# Substitutions in a nanobody against a Stephania cephalantha F-box/LRR-repeat protein

The target is an F-box/LRR-repeat protein from Stephania cephalantha, possibly a single domain of it.

Target sequence: MSCLRSINLSRSRFLSHTGLSNLVVNCQYLVEIDLSGVTKLTDLGALAISKASNLEKLWLAVCRLITDVGIGYIADGCRKLKLIDLRWCLGVGDLGVGLIAVKCEEIRSLYLSYVNVSLIFAQTLSLSC

Starting nanobody, numbered sequentially along the chain: QVKLQESGGGLVQPGGSLRLSCASSVPVSSLFSTGWYRQAPGKQRELVAGIHYGGDTKYADSVKGRFTISRDDAKNTVFLQMNSLTTEDTAVYYCNAVKDKDRGHTEYWGQGTQVTVSS

This is the structural model for those sequences.
């Protein structure tokens, strides 16, 4: 487990934030985590993910209970992030996306389909890239 | 390759209804999401409605309450029921699908069907 660099937990029904926290703490070399479709994942789960300081790729598609607060945690802790998938994160908007764009300086791929961002913000983000 | 074919467009009076259909060459259940976009002359293409593999939907504010997206897995078809149409709904309507359930960014578009709302 301590050598683990990539884990796919997509569509897991019984993943707790405590279990996720233990995973991240014990697997300090994690580079990739796929949590797409983990629909019960909350901002507490996002806080657990934020401790993965080597994380480069994070998939959170359809994690509708995560808000801008949870995205803020991830942006603060996951500074090496190069890819984040937020498709269908219906609780995320301009603030959360902005925090990723500002704090994750290595970001190269940002998937925002069906995220609640304003048109003006989307145009501003496009010009900054 | 996913091929999408729209149908059901046409001319309708204000207050009328239309039902758009989008037939898919692959099982709709295998797609990450499907949706409807529209583009009026001189404007950018905008989201109208979407539905993902888990059944959640999202609507543009301008159509919420009047339009309903649904899908029929047995017919491999996504529908857009459009009620209480106004002239502001006049546009070419495009079906969109995203196939990539895992990680990439792969979108497919239909050719579009014209919807014209006029007296």
């Amino acid at each position: 487990m301590s050598c683990l660099r990539s884990i796919n937990l997509s569509r897991s029904r019984f993943l707790s934030h405590t279990g996720l926290s233990n995973l991240v703490v014990n697997c300090q070399y994690l580079v990739e985590i796929d949590l797409s479709g983990v629909t019960k994942l909350t901002d507490l789960g996002a806080l657990a993910i934020s401790k993965a300081s080597n994380l480069e790729k994070l998939w959170l598609a359809v994690c509708r209970l995560i808000t801008d607060v949870g995205i803020g945690y991830i942006a603060d802790g996951c500074r090496k992030l190069k890819l984040i998938d937020l498709r269908w994160c219906l609780g995320v908007g301009d603030l959360g996306v902005g925090l990723i764009a500002v704090k994750c300086e290595e970001i190269r791929s940002l998937y925002l389909s069906y995220v609640n961002v304003s048109l003006i913000f989307a145009q501003t983000l496009s010009l900054s890239c | 390759q996913v091929k999408l074919q729209e149908s059901g467009g046409g001319l309708v009076q204000p207050g009328g209804s239309l039902r758009l259909s989008c037939a898919s060459s692959v099982p709709v259940s295998s797609l990450f999401s499907t949706g409807w976009y529209r583009q009026a002359p001189g404007k950018q293409r905008e989201l109208v409605a979407g539905i993902h593999y888990g059944g959640d939907t999202k609507y543009a504010d301008s159509v919420k309450g009047r339009f309903t997206i649904s899908r029929d897995d047995a017919k491999n078809t996504v529908f857009l029921q459009m009620n209480s149409l106004t002239t502001e709904d006049t546009a070419v309507y495009y079906c969109n699908a995203v196939k990539d359930k895992d990680r990439g960014h792969t979108e497919y578009w239909g050719q579009g069907t014209q919807v014209t709302v006029s007296s």

All structures and outcomes here come from computational prediction, and none from experiment.

## Step 1: p.Ser33Pro, p.Thr34Asn, p.Asp56Lys, p.Glu107Ser

This four-substitution variant is assessed first, and its predicted binding is far weaker than that of the starting design. It has no reliable pose. In the starting binder, Ser33 in CDR1 rests against target Trp88, while Thr34 and Glu107 only graze the target. Asp56 in CDR2 forms a salt bridge with target Arg64, so lysine there may turn attraction into repulsion. The starting design stays.

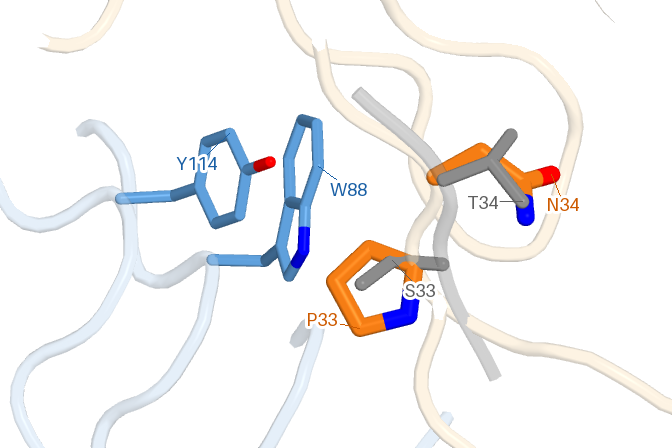
Binder p.Ser33Pro and p.Thr34Asn are laid onto the earlier pose near Trp88 and Tyr114, with old side chains gray, new ones orange and target residues blue. The close-ups each come from a single predicted structure, whose polar contacts are dashed; the description keeps to bonds found in a majority of the models.

## Step 2: p.Asp100Tyr, p.Arg103Lys

With these CDR3 substitutions, predicted association with the target seems to deteriorate sharply. Binder Asp100 starts out brushing target Arg87, and binder Arg103 pairs with target Glu32 and Asp34 while lying on Trp59. Lysine keeps the charge but lacks arginine's flat, multi-donor tip, and tyrosine adds bulk at 100. Either could matter, but the variant's placement is too uncertain to tell.

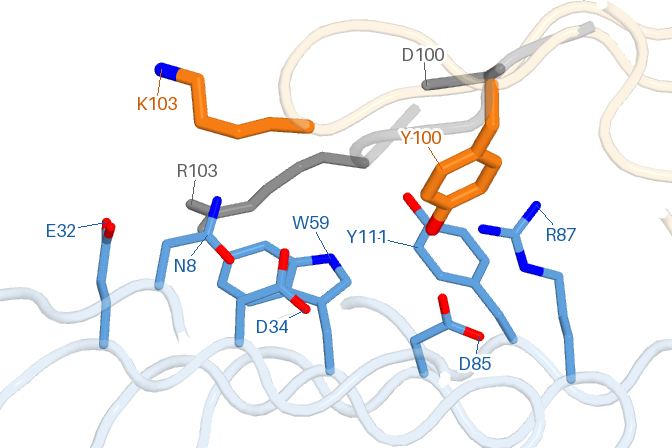
Binder p.Arg103Lys and p.Asp100Tyr are laid onto the earlier pose near target Glu32, Asp34, Trp59 and Arg87.

## Step 3: p.Phe32Val, p.Gly50Leu, p.Tyr53Phe, p.Asp102Pro

For this variant, predicted binding probably falls a long way, and no dependable pose emerges. Binder Phe32 in CDR1 sits against target Ala61, Val62, Arg87 and Trp88, a loop patch that valine may be too small to cover. In CDR2, Tyr53, which lies on target Arg11 and Val62, loses its hydroxyl, and leucine adds bulk where Gly50 skims target Trp88 and Tyr114. Binder Asp102 has no lasting contact to lose.

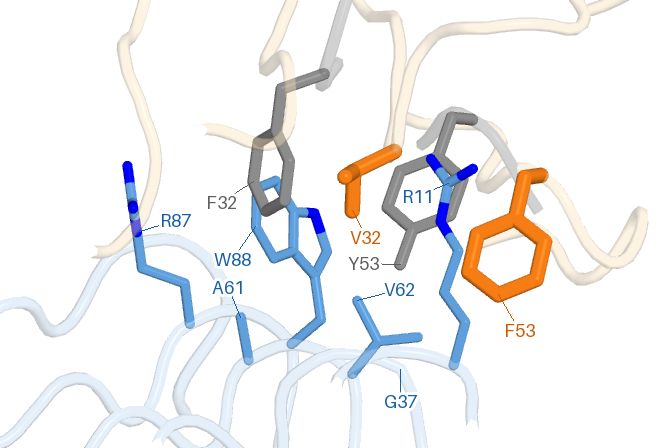
Binder p.Phe32Val and p.Tyr53Phe are shown with target Arg11, Val62, Arg87 and Trp88.

## Step 4: p.Phe32Trp, p.Gly35Ser

Flagging this CDR1 pair: it is predicted to bind much more loosely than the best design so far. The complex no longer models convincingly. Tryptophan stays aromatic but may be too large for the patch that binder Phe32 occupies. Serine also adds a side chain where binder Gly35 passes close to target Tyr114.

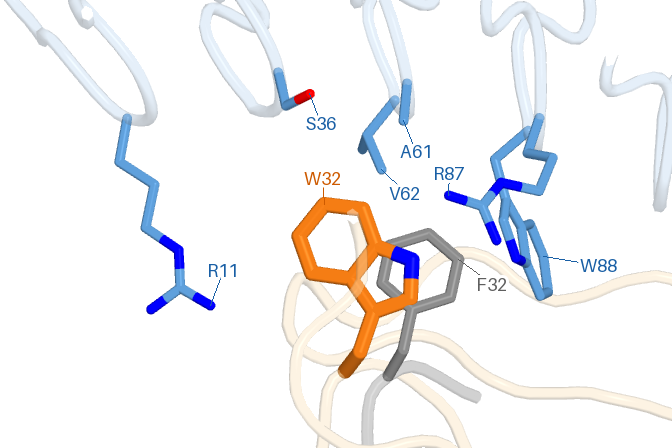
Binder p.Phe32Trp is shown with target Ala61, Val62, Arg87 and Trp88.

## Step 5: p.Ser33Lys, p.Gly35Asn, p.Asp56Glu, p.Arg103Thr

Modeling suggests that these substitutions greatly loosen binding relative to the best design so far. No trustworthy pose remains. Threonine cannot reproduce binder Arg103's salt bridges to target Glu32 and Asp34, and glutamate lengthens the acid facing target Arg64. Larger side chains at binder 33 and 35 could also crowd target Trp88 and Tyr114.

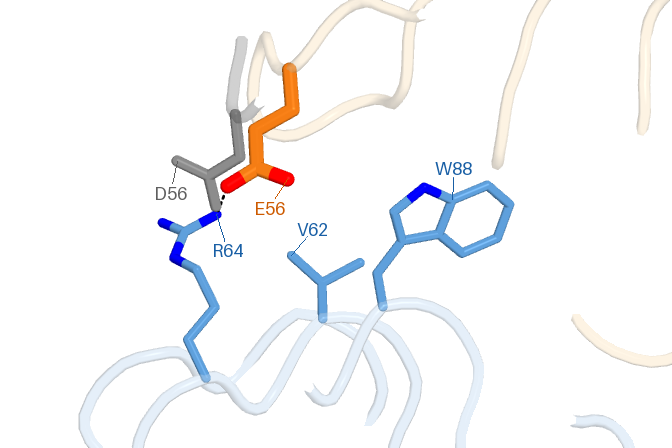
Binder p.Asp56Glu is shown with target Val62, Arg64 and Trp88.

## Step 6: p.Tyr53Phe, p.Asp102Asn, p.Arg103Lys

The variant assessed here carries three conservative substitutions, and its predicted binding is far weaker than that of the best design so far. It lacks a reliable pose. Binder 53 keeps a ring for target Arg11 and Val62, and binder 103 keeps a charge for target Glu32 and Asp34. Binder Asp102 has no stable partner, so the contacts offer little explanation for so large a drop.

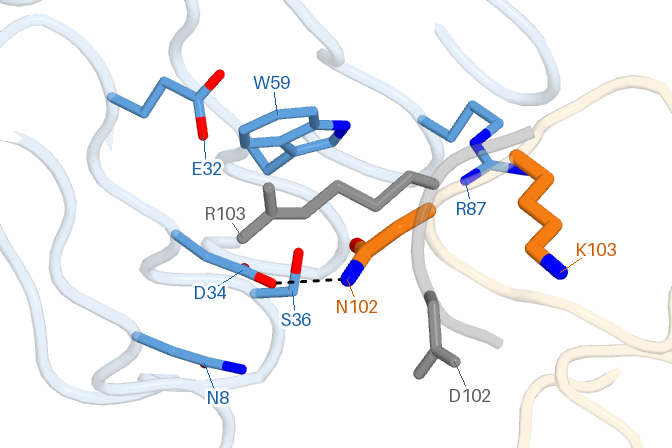
Binder p.Arg103Lys and p.Asp102Asn are shown with target Glu32, Asp34, Trp59 and Arg87.

## Step 7: p.Phe32Tyr, p.Ser33Thr, p.Tyr53Leu

With these substitutions, predicted association seems to deteriorate severely, leaving the binder's position unresolved. Tyrosine at binder 32 brings a hydroxyl to the patch around target Val62 and Trp88, and threonine at 33 adds a branch beside that tryptophan. Leucine at 53 removes the ring lying on target Arg11. Each could disturb the fit.

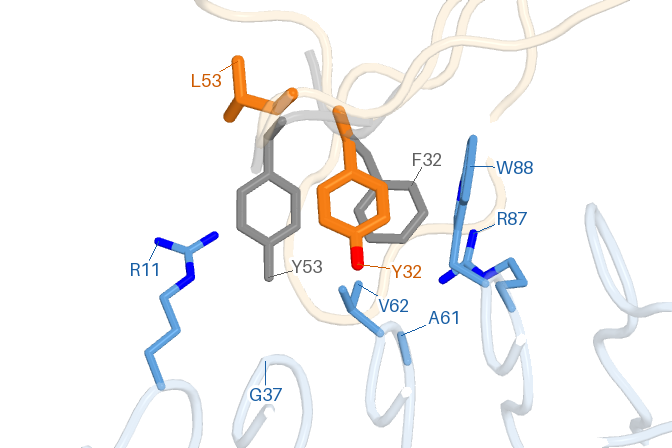
Binder p.Phe32Tyr and p.Tyr53Leu are shown with target Arg11, Val62, Arg87 and Trp88.

## Step 8: p.His52Ile, p.Lys101Glu, p.His105Trp

For this variant, predicted binding probably worsens greatly, with no credible pose. Binder His52 in CDR2 contacts target Val62 and Trp88, and His105 in CDR3 contacts target Tyr111. Branched isoleucine or bulky tryptophan may fit these sites poorly. The charge reversal affects binder Lys101, which only skirts target Arg11.

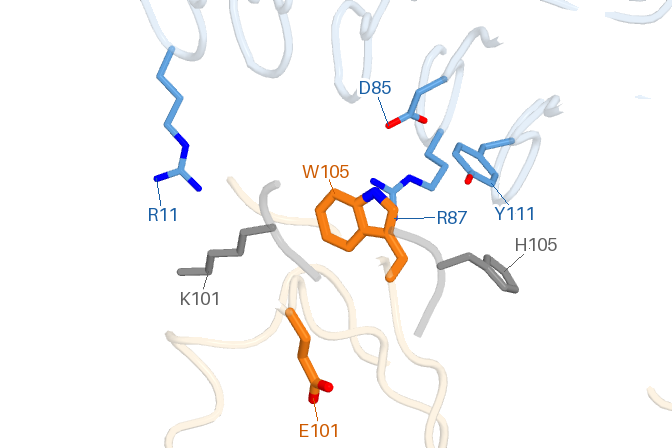
Binder p.His105Trp and p.Lys101Glu are laid onto the earlier pose near target Arg11, Arg87 and Tyr111.

## Step 9: p.Gly50Asn, p.Tyr53His, p.Lys101Asn, p.Arg103Ile

Flagging this set: predicted binding is far looser than for the best design so far, and the pose is uncertain. Isoleucine at binder 103 offers nothing polar to target Glu32 and Asp34, while histidine at 53 presents a smaller ring to target Arg11 and Val62. Binder Gly50 and Lys101 have only marginal contacts beforehand. The starting design is still the best so far.

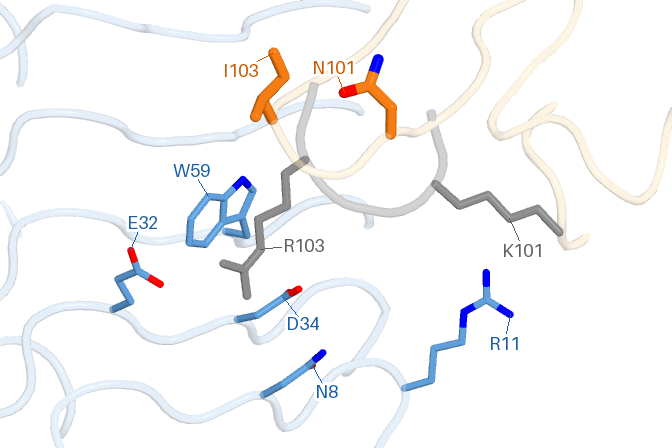
Binder p.Arg103Ile and p.Lys101Asn are laid onto the earlier pose near target Arg11, Glu32, Asp34 and Trp59.

## Step 10: p.His52Asn, p.Asp56Gln

The modeled complex suggests that this CDR2 pair tightens binding over the best design so far. Binder Asn52 keeps histidine's contacts with target Val62 and Trp88. Gln56 gives up the salt bridge to target Arg64 and instead lies against Arg64 and Trp88. A closer fit around the tryptophan may compensate, though neither substitution is tested alone. Both are carried forward.

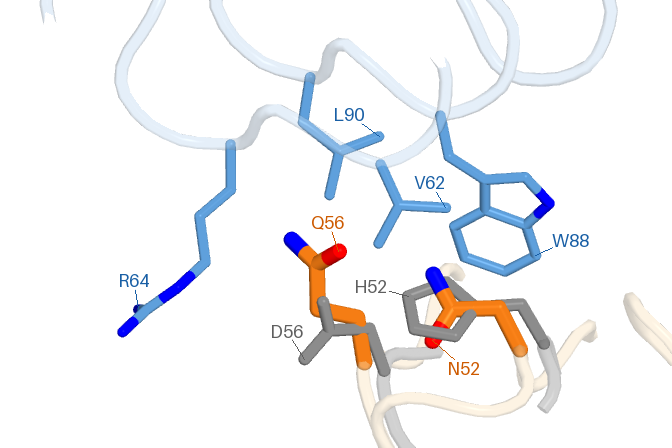
Binder p.Asp56Gln and p.His52Asn are shown with target Val62, Arg64, Trp88 and Leu90.

## Step 11: p.Ser33Asp, p.Gln56Asp, p.Arg103Tyr

This triple variant is assessed next, and its predicted binding is stronger than that of the best design so far. Binder Asp33 adds a hydrogen bond to target Trp88, where serine only made contact. Asp56 restores the salt bridge to target Arg64 while keeping glutamine's packing.

Binder Tyr103 trades arginine's salt bridge with target Glu32 for hydrogen bonds to Asn8 and Asp34, and still rests on Asp34 and Trp59. A ring with a polar tip plausibly suits these strands, which mix aromatic and polar groups. The credit is shared, and all three substitutions are kept.

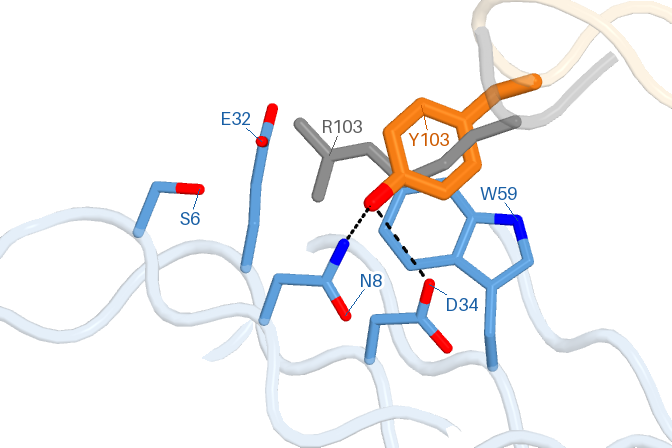
Binder p.Arg103Tyr is shown with target Asn8, Glu32, Asp34 and Trp59.

## Step 12: p.Val28Ile, p.Asp33Ser

With these CDR1 substitutions, predicted association seems to deteriorate steeply. Binder 28 has no persistent target contact as either residue. Ser33 still touches target Trp88 but loses the hydrogen bond.

CDR3 changes too: binder Asp100 loses the salt bridge it has by now formed with target Arg87, and Tyr103 no longer rests on target Asp34. New contacts, including binder Lys101 with target Asp34 and Arg87, apparently do not compensate. Asp33 may help hold the wider interface, although an indirect effect of Ile28 remains possible. The step 11 design stays.

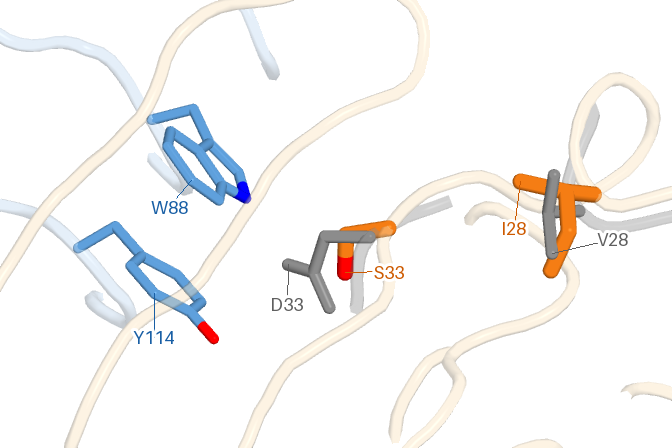
Binder p.Asp33Ser and p.Val28Ile are shown with target Trp88 and Tyr114.

## Step 13: p.Gly54Ala, p.Gly55Asp, p.Lys101Glu, p.Gly104Glu

For this variant, predicted binding probably improves. Where binder Gly54 in CDR2 grazes target Arg64, Ala54 makes a backbone hydrogen bond to it. Binder Asp56 gains contact with target Leu90, and His105 gains a hydrogen bond to target Arg87.

Binder 55, 101 and 104 make no sustained target contact before or after. Replacing glycines may stiffen the loops, and added negative charge may suit the target's arginines, but both are inferences. All four substitutions are carried forward.

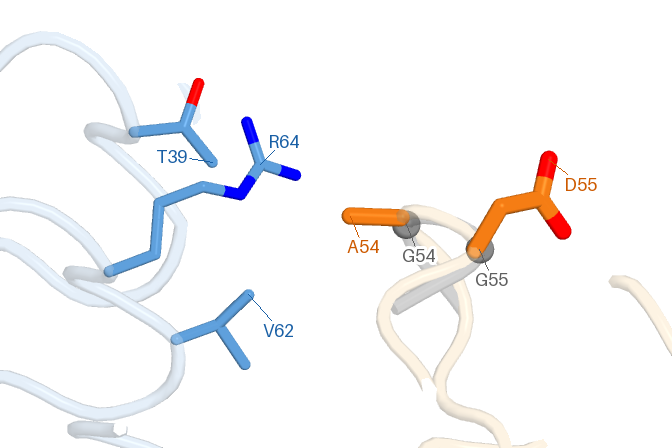
Binder p.Gly54Ala and p.Gly55Asp are shown with target Thr39, Val62 and Arg64.

## Step 14: p.Phe32Pro, p.Asp33Tyr, p.Tyr53Ser, p.Tyr103Arg

Flagging these four: the variant is predicted to bind far more loosely than the best design so far. Binder Pro32 and Ser53 merely brush target Val62. Phenylalanine's broad packing is gone, as are Tyr53's contact with target Arg11 and its hydrogen bond to the target Gly37 backbone. Binder Arg103 pairs with target Glu32 but drops the hydrogen bonds to Asn8 and Asp34.

Binder Tyr33 hydrogen-bonds to target Arg87 and lies against Arg87, Trp88 and Tyr114, yet this seemingly cannot offset the losses. The step 13 design stays.

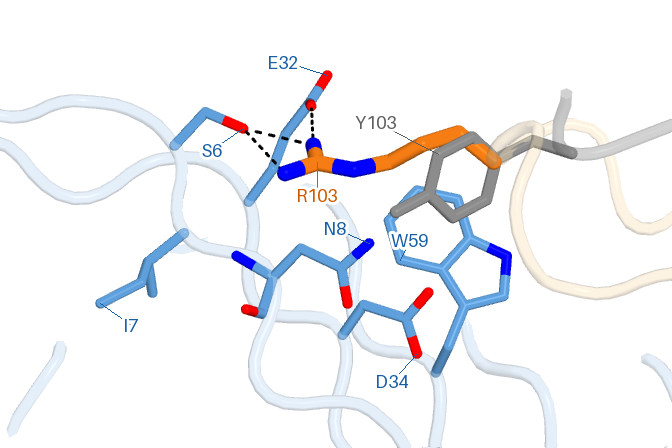
Binder p.Tyr103Arg is shown with target Asn8, Glu32, Asp34 and Trp59.

## Step 15: p.Phe32Leu, p.Asp100Gln, p.Tyr103Leu, p.His105Phe

The modeled complex suggests that this set loosens binding greatly against the best design so far. Binder Leu32 retains only target Arg87 from phenylalanine's patch, and Gln100 loses the salt bridge to that arginine. Binder Leu103 still rests on target Asp34 and Trp59, but without hydrogen bonds. Binder Phe105 contacts target Trp59 and Arg87, giving up Tyr111 and the hydrogen bond to Arg87. Nonpolar packing seems a poor replacement for these polar links.

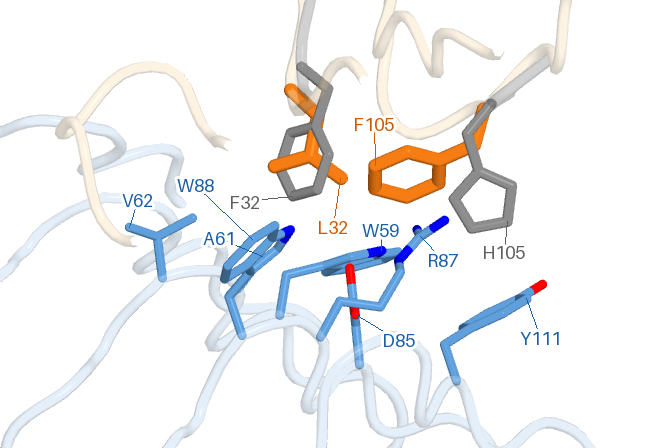
Binder p.Phe32Leu and p.His105Phe are shown with target Trp59, Val62, Arg87, Trp88 and Tyr111.

## Step 16: p.Phe32Pro, p.Asp33Asn, p.Asp100Leu

The variant under assessment combines these three substitutions, and its predicted binding is far weaker than that of the best design so far. No reliable pose is found. Proline removes binder Phe32's aromatic ring, asparagine neutralizes the partner of target Trp88, and leucine cannot form binder Asp100's salt bridge with target Arg87. Together they probably undermine the hold on these adjacent target residues.

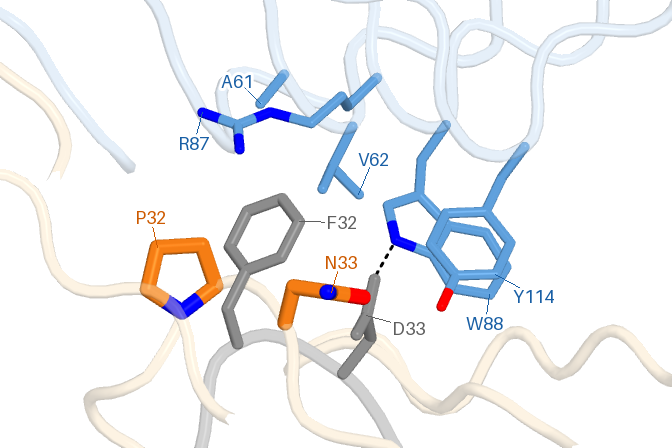
Binder p.Phe32Pro and p.Asp33Asn are shown with target Val62, Arg87 and Trp88.

## Step 17: p.Asp33Ser, p.Glu101His, p.Tyr103Arg

With these substitutions, predicted association seems to deteriorate. Binder Ser33 again lacks the hydrogen bond to target Trp88. Binder Arg103 swaps tyrosine's hydrogen bonds for salt bridges with target Glu32 and Asp34, and His101 gains contact with target Ser10 and Ser36. Binder Lys58 loses its packing against target Trp88. As in step 12, serine at 33 coincides with loss of the salt bridge between binder Asp100 and target Arg87, which hints at a link without isolating it. The variant is set aside.

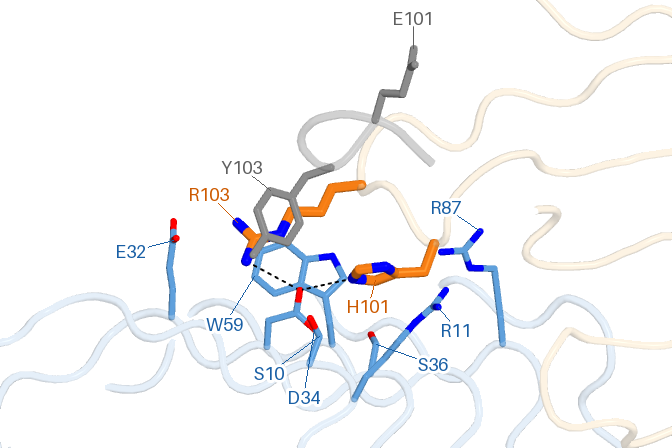
Binder p.Tyr103Arg and p.Glu101His are shown with target Ser10, Glu32, Asp34, Ser36 and Trp59.

## The resulting design

The best design overall comes from step 13. It has a confidently modeled interface and is predicted to bind far better than the start. It carries p.Ser33Asp, p.His52Asn, p.Gly54Ala, p.Gly55Asp, p.Lys101Glu, p.Arg103Tyr and p.Gly104Glu, with position 56 back at aspartate.

Final sequence: QVKLQESGGGLVQPGGSLRLSCASSVPVSSLFDTGWYRQAPGKQRELVAGINYADDTKYADSVKGRFTISRDDAKNTVFLQMNSLTTEDTAVYYCNAVKDEDYEHTEYWGQGTQVTVSS

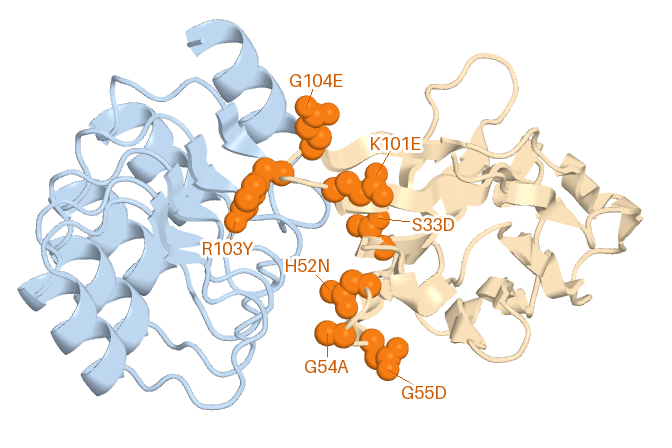
The final complex shows the target in pale blue, the binder in pale orange and side chains that differ from the start as orange spheres.

## What this target wants from a binder

The predictions favor close packing around the target's loop residues Val62, Arg87 and Trp88. Binder Phe32 covers this patch, with compact Asn52 also against Val62 and Trp88, and Asp33 hydrogen-bonding to Trp88. Binder Tyr53 supplies a ring for target Arg11 and Val62 and a hydrogen bond to the Gly37 backbone. Binder Leu47 and Lys58 rest on target Tyr114, and the lysine also reaches Trp88 and hydrogen-bonds to Asn116.

At the target's arginines, the models favor acids and hydrogen-bonding groups: binder Asp56 and the Ala54 backbone for Arg64, and binder Asp100 and His105 for Arg87. On the strands, they favor an aromatic side chain with a polar tip, binder Tyr103, lying on target Trp59 and bonding to Asn8 and Asp34.

The predictions argue against replacing binder Phe32 or Tyr53, giving up Asp33 or Asp100, or putting purely nonpolar side chains at 103 and 105. Because every step combines substitutions, these preferences are firmer as a pattern than at any single position.